# Tuning a minibinder against an H-type lectin domain

The starting design is a helical minibinder of 91 residues, modelled against the strands of an H-type lectin domain.

Target: MVETDNFRCEINSALPHIEKGSIRANASTTGAMTAIKFSKAFTVAPTVALSLQDSGAAWADVTHFSANDVTTTGFNIMCKCKNASGSSLDTIKIAYIAIG

Starting design: MSSNEIIKVGEGGKALFEEIQNPESLKNLLNYLKKKIEEKGKSPEEVVNDLIKLVLKDLDDYSPEEQKEIKKMAKFMRKKLIAKLKEFLAQ

Predicted starting complex, target first:
């Protein structure tokens, strides 16, 4: 659908597709990935925002996180932390909103 | 600048946000918003507000902890998208 036809189409009226949620994130000193699959595929790869939740013991050890490998069907949350100790890593939670 | 989580929420460093960074996806979203401005005669703020309402629509389906975080992200996204949309329109 081309934009110049907006008057003639009731729209390419697909409202933005929104996926949101929260998940425990894998983390490592070099960056570990956690796969997110969307419940419904986007038409084009979405815009993604992430938030590190400030609960749990290990959130303060997180040094970096990002949305990687974003496609129409999912993406990877990449998360780095200071320490490789495993037990506290189970408490890292990252929320996301994807809009496409 | 760097795409890592340089954004700090509160001084305690207790929450970090990733900025919206996927250039292709962001361009597609900005084009969608621009189209809504043209179709509806709305301001950048108004069309972004409409999008944020959609983000928050089904929030009752989420746990209270998730709702809190989604609302925080929505406020952040609103601010960033308005700024990005205004830059986009000035081109």
């Amino acid at each position: 659908m081309v934009e110049t036809d907006n008057f003639r189409c009731e729209i390419n009226s697909a409202l933005p597709h929104i996926e949101k949620g929260s998940i425990r994130a894998n983390a490592s000193t070099t960056g570990a990935m956690t796969a997110i699959k969307f419940s419904k595929a986007f038409t084009v790869a979405p815009t993604v925002a992430l938030s590190l939740q400030d609960s749990g013991a290990a959130w303060a050890d997180v040094t970096h996180f990002s949305a990687n490998d974003v496609t129409t069907t999912g993406f990877n949350i990449m998360c780095k932390c200071k320490n490789a100790s495993g037990s506290s890593l189970d408490t890292i939670k990252i929320a996301y909103i994807a809009i496409g | 600048m760097s795409s890592n989580e340089i954004i700090k929420v509160g001084e305690g460093g207790k929450a970090l946000f990733e900025e919206i960074q996927n250039p292709e996806s962001l361009k597609n979203l900005l084009n969608y918003l621009k189209k809504k401005i043209e179709e509806k005669g709305k301001s950048p703020e108004e069309v972004v507000n409409d999008l944020i309402k959609l983000v928050l629509k089904d929030l009752d389906d989420y746990s209270p902890e998730e709702q809190k975080e989604i609302k925080k992200m929505a406020k952040f996204m609103r601010k960033k998208l308005i700024a990005k949309l205004k830059e986009f329109l000035a081109q």

The binder's first helix makes backbone hydrogen bonds with target L50 and L52, and its second runs past target P46, T47 and I99. On the third, V55 rests against target I18 and I97. On the fourth, M73 and M77 cover a largely hydrophobic stretch that includes target A49, A95, I97 and I99.

Each trial makes its swaps in the template, the best design so far. All structures and effects on binding here are computed, not measured.

## Trial 1: F17Y/V55A

F17 leans on target S51, while V55 contacts target I18 and I97. Introduced into the binder, F17Y/V55A gives a predicted affinity that is compromised. The variant has no reliable placement on the target. Alanine may be too short to cover the isoleucines, though the tyrosine could also contribute.

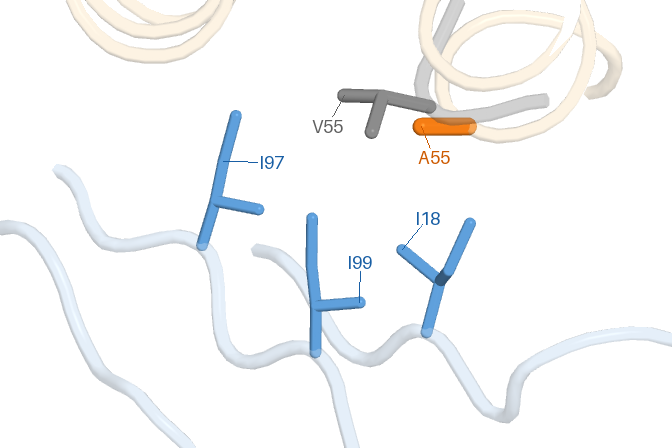
V55A beside target I18, I97 and I99, with the old side chain gray, the new one orange and target residues blue. The close-ups each come from a single predicted structure, whose polar contacts are dashed; the text follows the consensus of the predictions, so the two can differ.

## Trial 2: E5I/E66P

E5 has no lasting contact with the target, and E66 touches target S22. Swap in E5I/E66P and the binder ends up much weaker in the prediction, with its position uncertain. Proline lacks a backbone hydrogen-bond donor, so it may disturb the fourth helix.

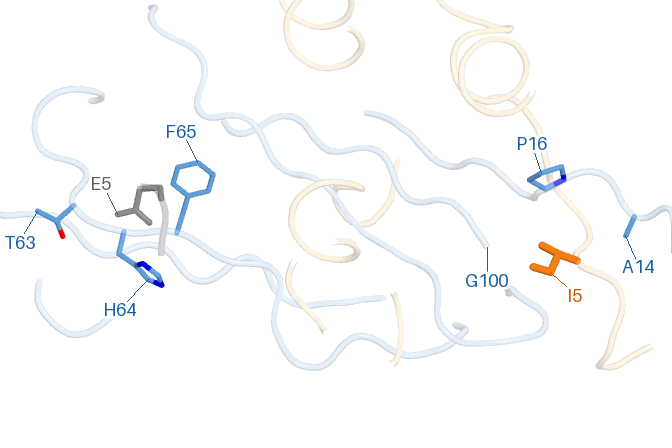
E5I, overlaid on the earlier pose, with target A14, P16, T63 and F65.

## Trial 3: L29I/V55A

L29 meets target I99, and V55 covers target I18 and I97. All told, the L29I/V55A variant is predicted to bind far more weakly. No dependable complex emerges. Both losses involving V55A point toward the shortened side chain, but isoleucine's branching could also fit poorly at 29.

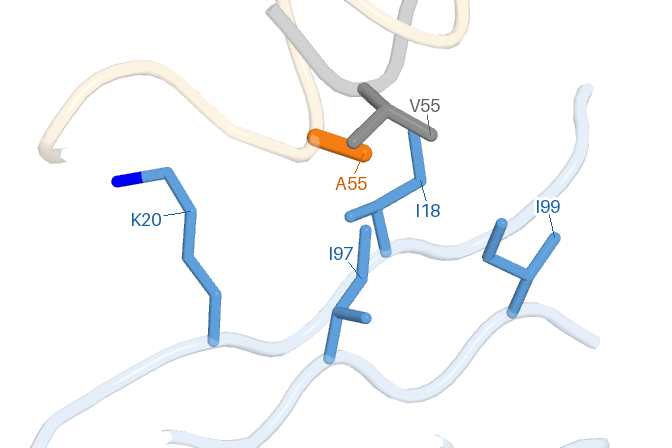
V55A with target I18, K20, I97 and I99.

## Trial 4: E18I/V55F

E18 touches target S66 and hydrogen-bonds to the backbone of target L50 and A67. V55 sits on target I18 and I97. E18I/V55F sharply weakens predicted binding and leaves the arrangement unresolved. Isoleucine cannot make side-chain hydrogen bonds, and phenylalanine may crowd the space valine fills.

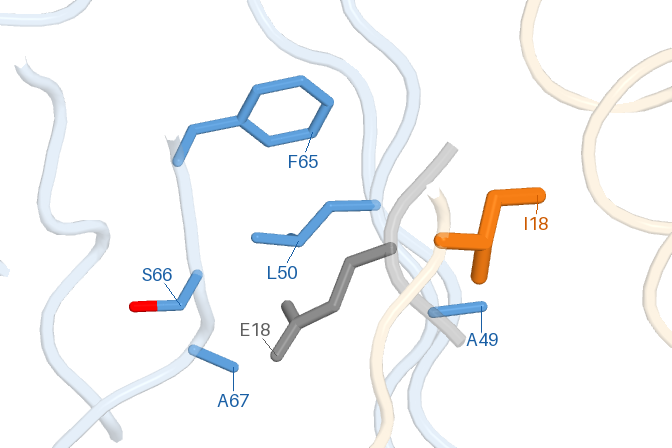
E18I, overlaid on the earlier pose, with target L50, S66 and A67.

## Trial 5: E5S/I70D

E5 is free of the target, while I70 lies against target K20. Introduced into the binder, E5S/I70D gives a computed affinity that is badly compromised, with no trustworthy pose. Aspartate might seem a natural partner for lysine, but this spot may need nonpolar contact with the lysine's long carbon chain.

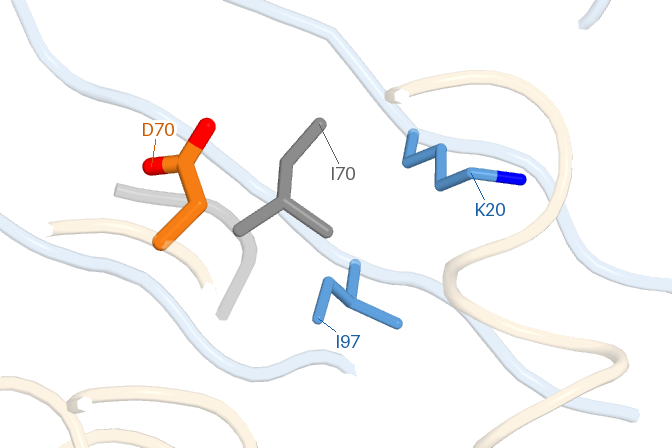
I70D, overlaid on the earlier pose, with target K20 and I97.

## Trial 6: K8I/E69N

K8 makes no regular target contact. E69 hydrogen-bonds to target S51, touches target Q53 and sits near the like charge of target D54. Swap in K8I/E69N and the binder is expected to end up far weaker. Its placement is uncertain. Removing the repulsion appears insufficient here, perhaps because asparagine gives up glutamate's reach while staying polar.

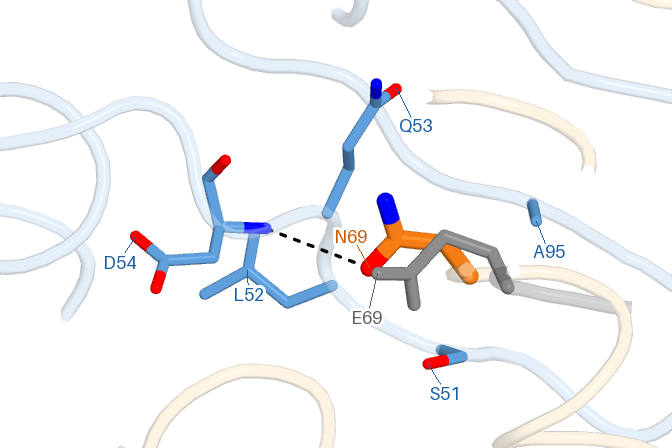
E69N with target S51, Q53, D54 and A95.

## Trial 7: N22M/I70Y

N22, in a loop, grazes target P46, and I70 rests on target K20. All told, the N22M/I70Y variant binds much more strongly in the model and becomes the template.

Y70 contacts target K20, G21 and I97 and hydrogen-bonds to the backbone of that glycine. M22 has no stable contact. The binder also shifts, with L54 reaching target I18 and L51 leaving target P16. Tyrosine is the likelier source of the gain, although the swaps are not tested apart: glycine leaves room for a flat ring and exposes backbone for a hydrogen bond.

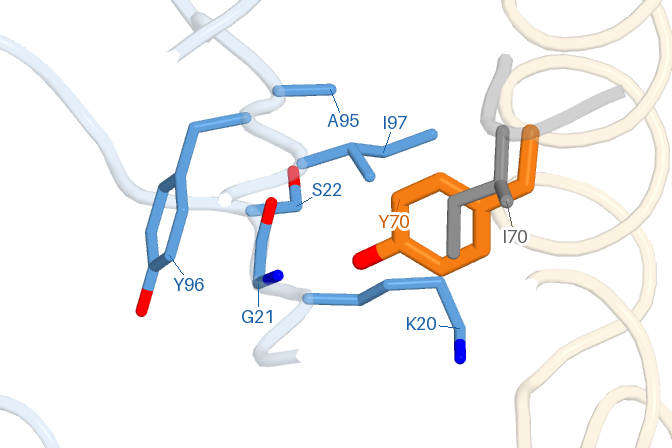
I70Y with target K20, G21, S22 and I97.

## Trial 8: V55I/E69Y

In the new template, V55 contacts target I18, I97 and I99, while E69 bonds to target S51 and touches target Q53. V55I/E69Y weakens predicted binding.

I55 keeps valine's partners. Y69 stays against target Q53 but trades the serine bond for one to the backbone of target D54. The binder moves, bringing its E39 near target E10. The added bulk may force a poorer fit, with those like charges adding a cost.

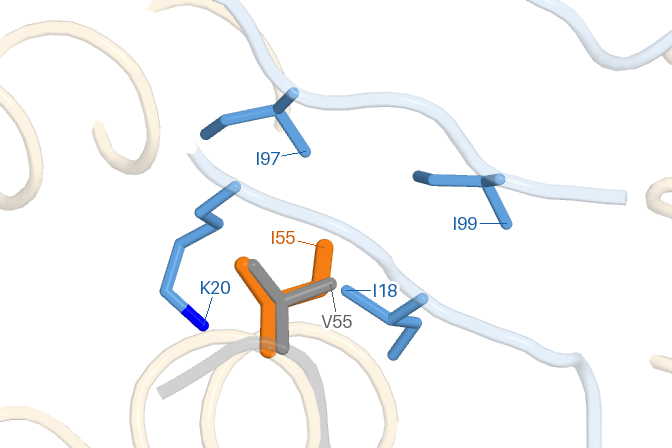
V55I with target I18, K20, I97 and I99.

## Trial 9: V55A/Y70K

V55 covers the target's isoleucine cluster, and Y70 spans target K20, G21 and I97. Introduced into the binder, V55A/Y70K gives a predicted affinity that is severely compromised. The complex is too uncertain to read. Both swaps remove nonpolar surface, and the new lysine may repel target K20.

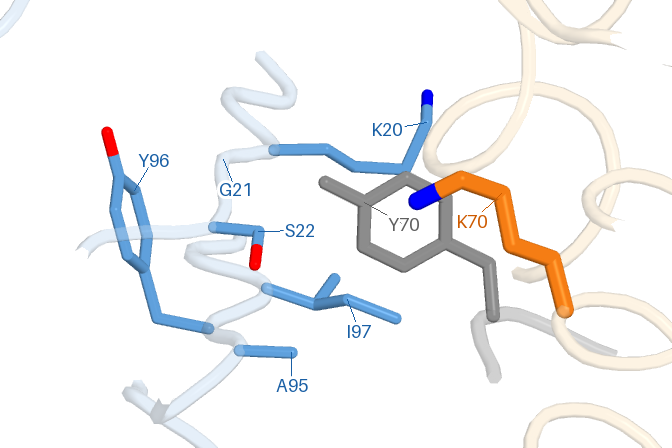
Y70K, overlaid on the earlier pose, with target K20, G21 and I97.

## Trial 10: V9F/S25N

In this template, V9 touches target S51 and makes backbone hydrogen bonds along target L50 to L52. S25 bonds to target P46 and T47. Swap in V9F/S25N and the binder ends up binding much like the template in the prediction, so neither swap is kept.

F9 loses those contacts, while N25 preserves serine's bonds and adds contact with target A45. As the binder shifts, L29 reaches target T47 and D58 loses its salt bridge to target K20. Gains and losses may cancel, or the V9 contacts may matter little.

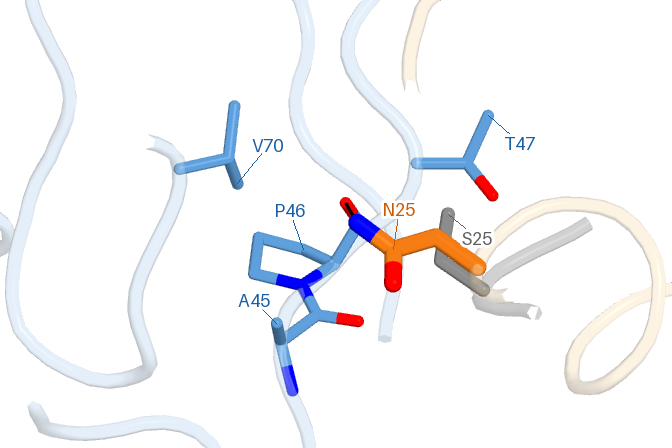
S25N with target A45, P46 and T47.

## Trial 11: L29S/E69Y

L29 lies against target I99, and E69 meets target S51 and Q53. All told, the L29S/E69Y variant is computed to bind far more weakly, with no convincing placement. Serine probably strips away useful hydrophobic contact, and tyrosine at 69 again appears in a losing pair.

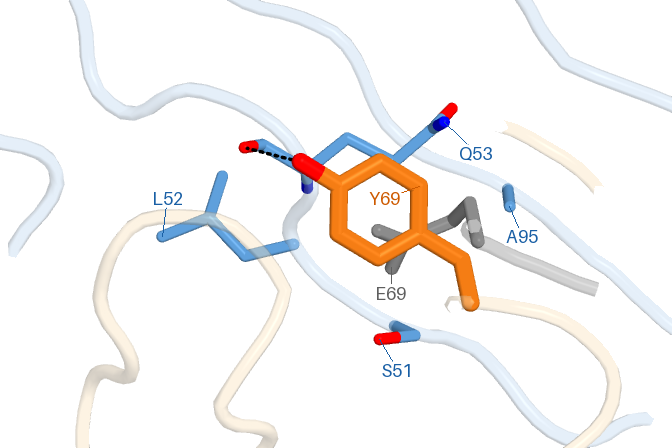
E69Y with target S51, L52, Q53 and A95.

## Trial 12: K35Y/E69V

K35 only brushes target S13, while E69 bonds to target S51 beside target Q53. K35Y/E69V improves predicted binding, and this variant becomes the template.

Y35 rests on target N12. V69 gives up the serine bond but contacts target Q53 and A95. The binder resettles, with L29 moving from target I99 to T47 and L54 leaving target I18. A compact nonpolar side chain plausibly suits the alanine better than a charged one, though either swap could be helping.

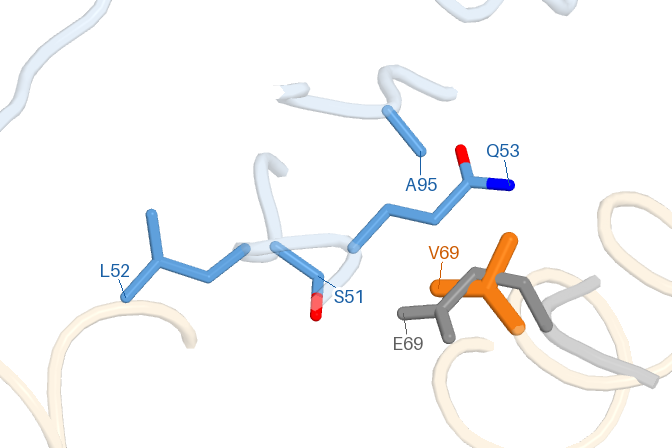
E69V with target S51, L52, Q53 and A95.

## Trial 13: E66F/K72R

E66 touches target S22, and K72 has no persistent partner on the target. Introduced into the binder, E66F/K72R gives a modelled affinity that is heavily compromised. The pose is unreliable, so contacts cannot explain the drop. A large ring may be awkward at this polar edge.

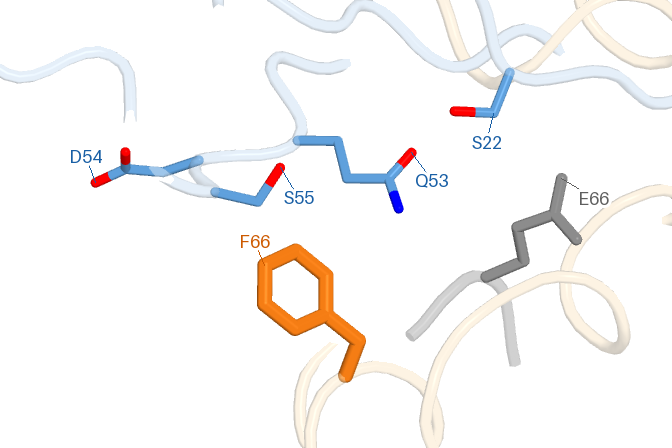
E66F, overlaid on the earlier pose, with target S22, Q53, D54 and S55.

## Trial 14: A15D/V69H

A15 makes no consistent target contact, while V69 sits against target Q53 and A95. Swap in A15D/V69H and the binder ends up much weaker by prediction.

D15 also stays clear of the target. H69 keeps target Q53 and restores a hydrogen bond to target S51, but loses target A95. That suggests the nonpolar fit is worth more than the bond.

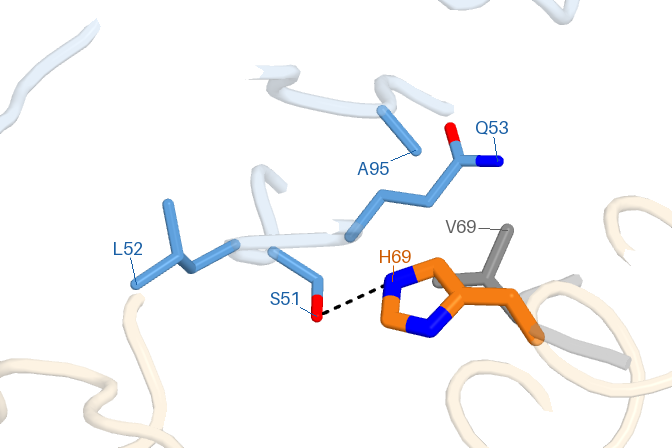
V69H with target S51, L52, Q53 and A95.

## Trial 15: V55A/V69H

V55 contacts target I18, I97 and I99, and V69 contacts target Q53 and A95. All told, the V55A/V69H variant is expected to bind far more weakly.

A55 retains target I18 and its backbone bond to target K20, but no longer reaches the other isoleucines. H69 touches only target Q53. Fresh contacts from the binder's I20, L51 and L54 apparently cannot replace the lost hydrophobic coverage.

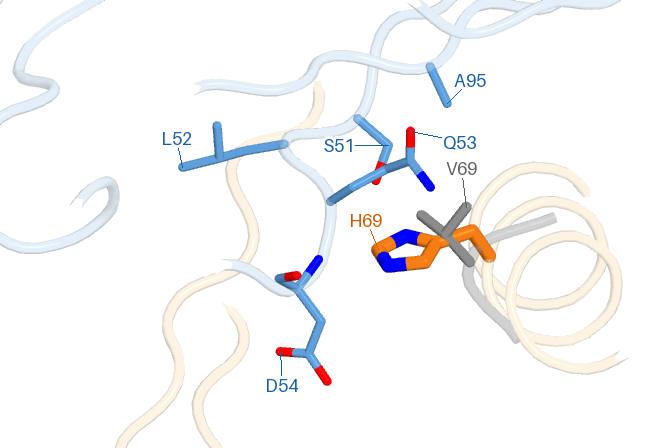
V69H with target S51, Q53, D54 and A95.

## Trial 16: E65K/V69H

The binder's E65 skims target Q53, and V69 rests on target Q53 and A95. E65K/V69H greatly weakens predicted binding.

K65 only grazes target D54, despite their opposite charges. H69 again bonds to target S51 and misses target A95. The binder shifts, and although Y70 picks up that alanine, V55 leaves target I18 and S25 loses its bond to target P46. Histidine fares badly with three different companions, making it the likely culprit.

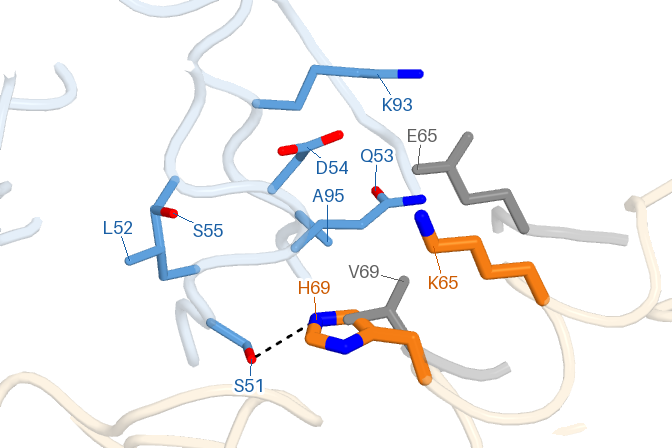
V69H and E65K with target S51, Q53, D54 and A95.

## Trial 17: Y35H/E38V

Y35 leans on target N12, while E38 has no regular target contact. Introduced into the binder, Y35H/E38V gives a predicted affinity that is roughly conserved, and the template stays.

Neither new residue holds on to the target. In the shifted pose, L29 returns to target I99 as L51 and V55 leave it. The contact with target N12 looks dispensable.

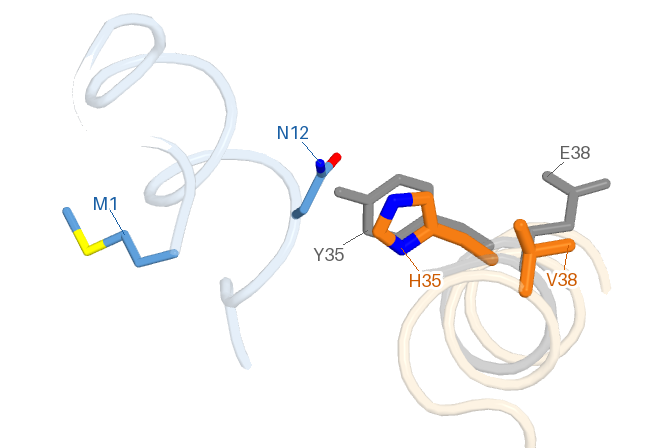
Y35H and E38V with target M1 and N12.

## Trial 18: I20V/Y35K

The binder's I20 makes glancing contact with target V48, and Y35 touches target N12. Swap in I20V/Y35K and the binder is predicted to bind about as well as the template, which is retained.

The pose moves, and neither new residue keeps a target contact. Restoring the original lysine costs little here, which suggests E69V supplied most of the gain in trial 12.

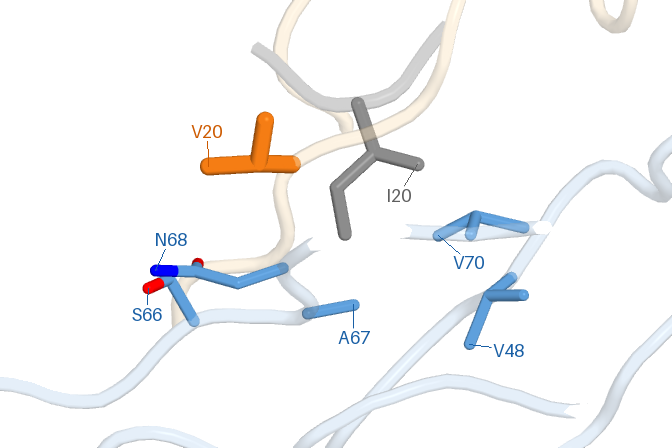
I20V with target V48, S66, A67 and N68.

## The final design

The best design overall comes from trial 12 and carries N22M/K35Y/E69V/I70Y. It is predicted to bind far more strongly than the start, with a confidently modelled interface.

Final design: MSSNEIIKVGEGGKALFEEIQMPESLKNLLNYLKYKIEEKGKSPEEVVNDLIKLVLKDLDDYSPEEQKVYKKMAKFMRKKLIAKLKEFLAQ

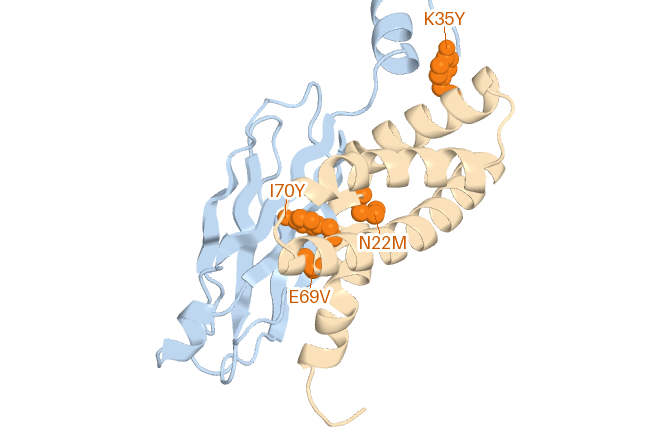
The final complex, with the target pale blue, the binder pale orange and side chains that differ from the start as orange spheres.

## What this target wants

The predictions favor hydrophobic coverage of the target's strands. Valine at binder position 55 fits against target I18, I97 and I99, and every pair that shrinks or enlarges it loses ground. M73 and M77 cover the neighboring surface around target A49 and I97, though neither is varied.

At binder position 70, the models favor tyrosine, lying over target K20 and G21 with a hydrogen bond to the backbone. At 69, they favor a small nonpolar residue such as valine that reaches target A95. Around this core, the favored design keeps leucine at 29, a polar residue at 25 bonding near target P46 and T47, and the salt bridge from D58 to target K20. Position 35 is tolerant.

The predictions argue against a charge at 70, histidine, asparagine or tyrosine at 69, and proline or phenylalanine at 66. Since every swap comes in a pair, these preferences are inferences, firmest where the same pattern recurs with different companions.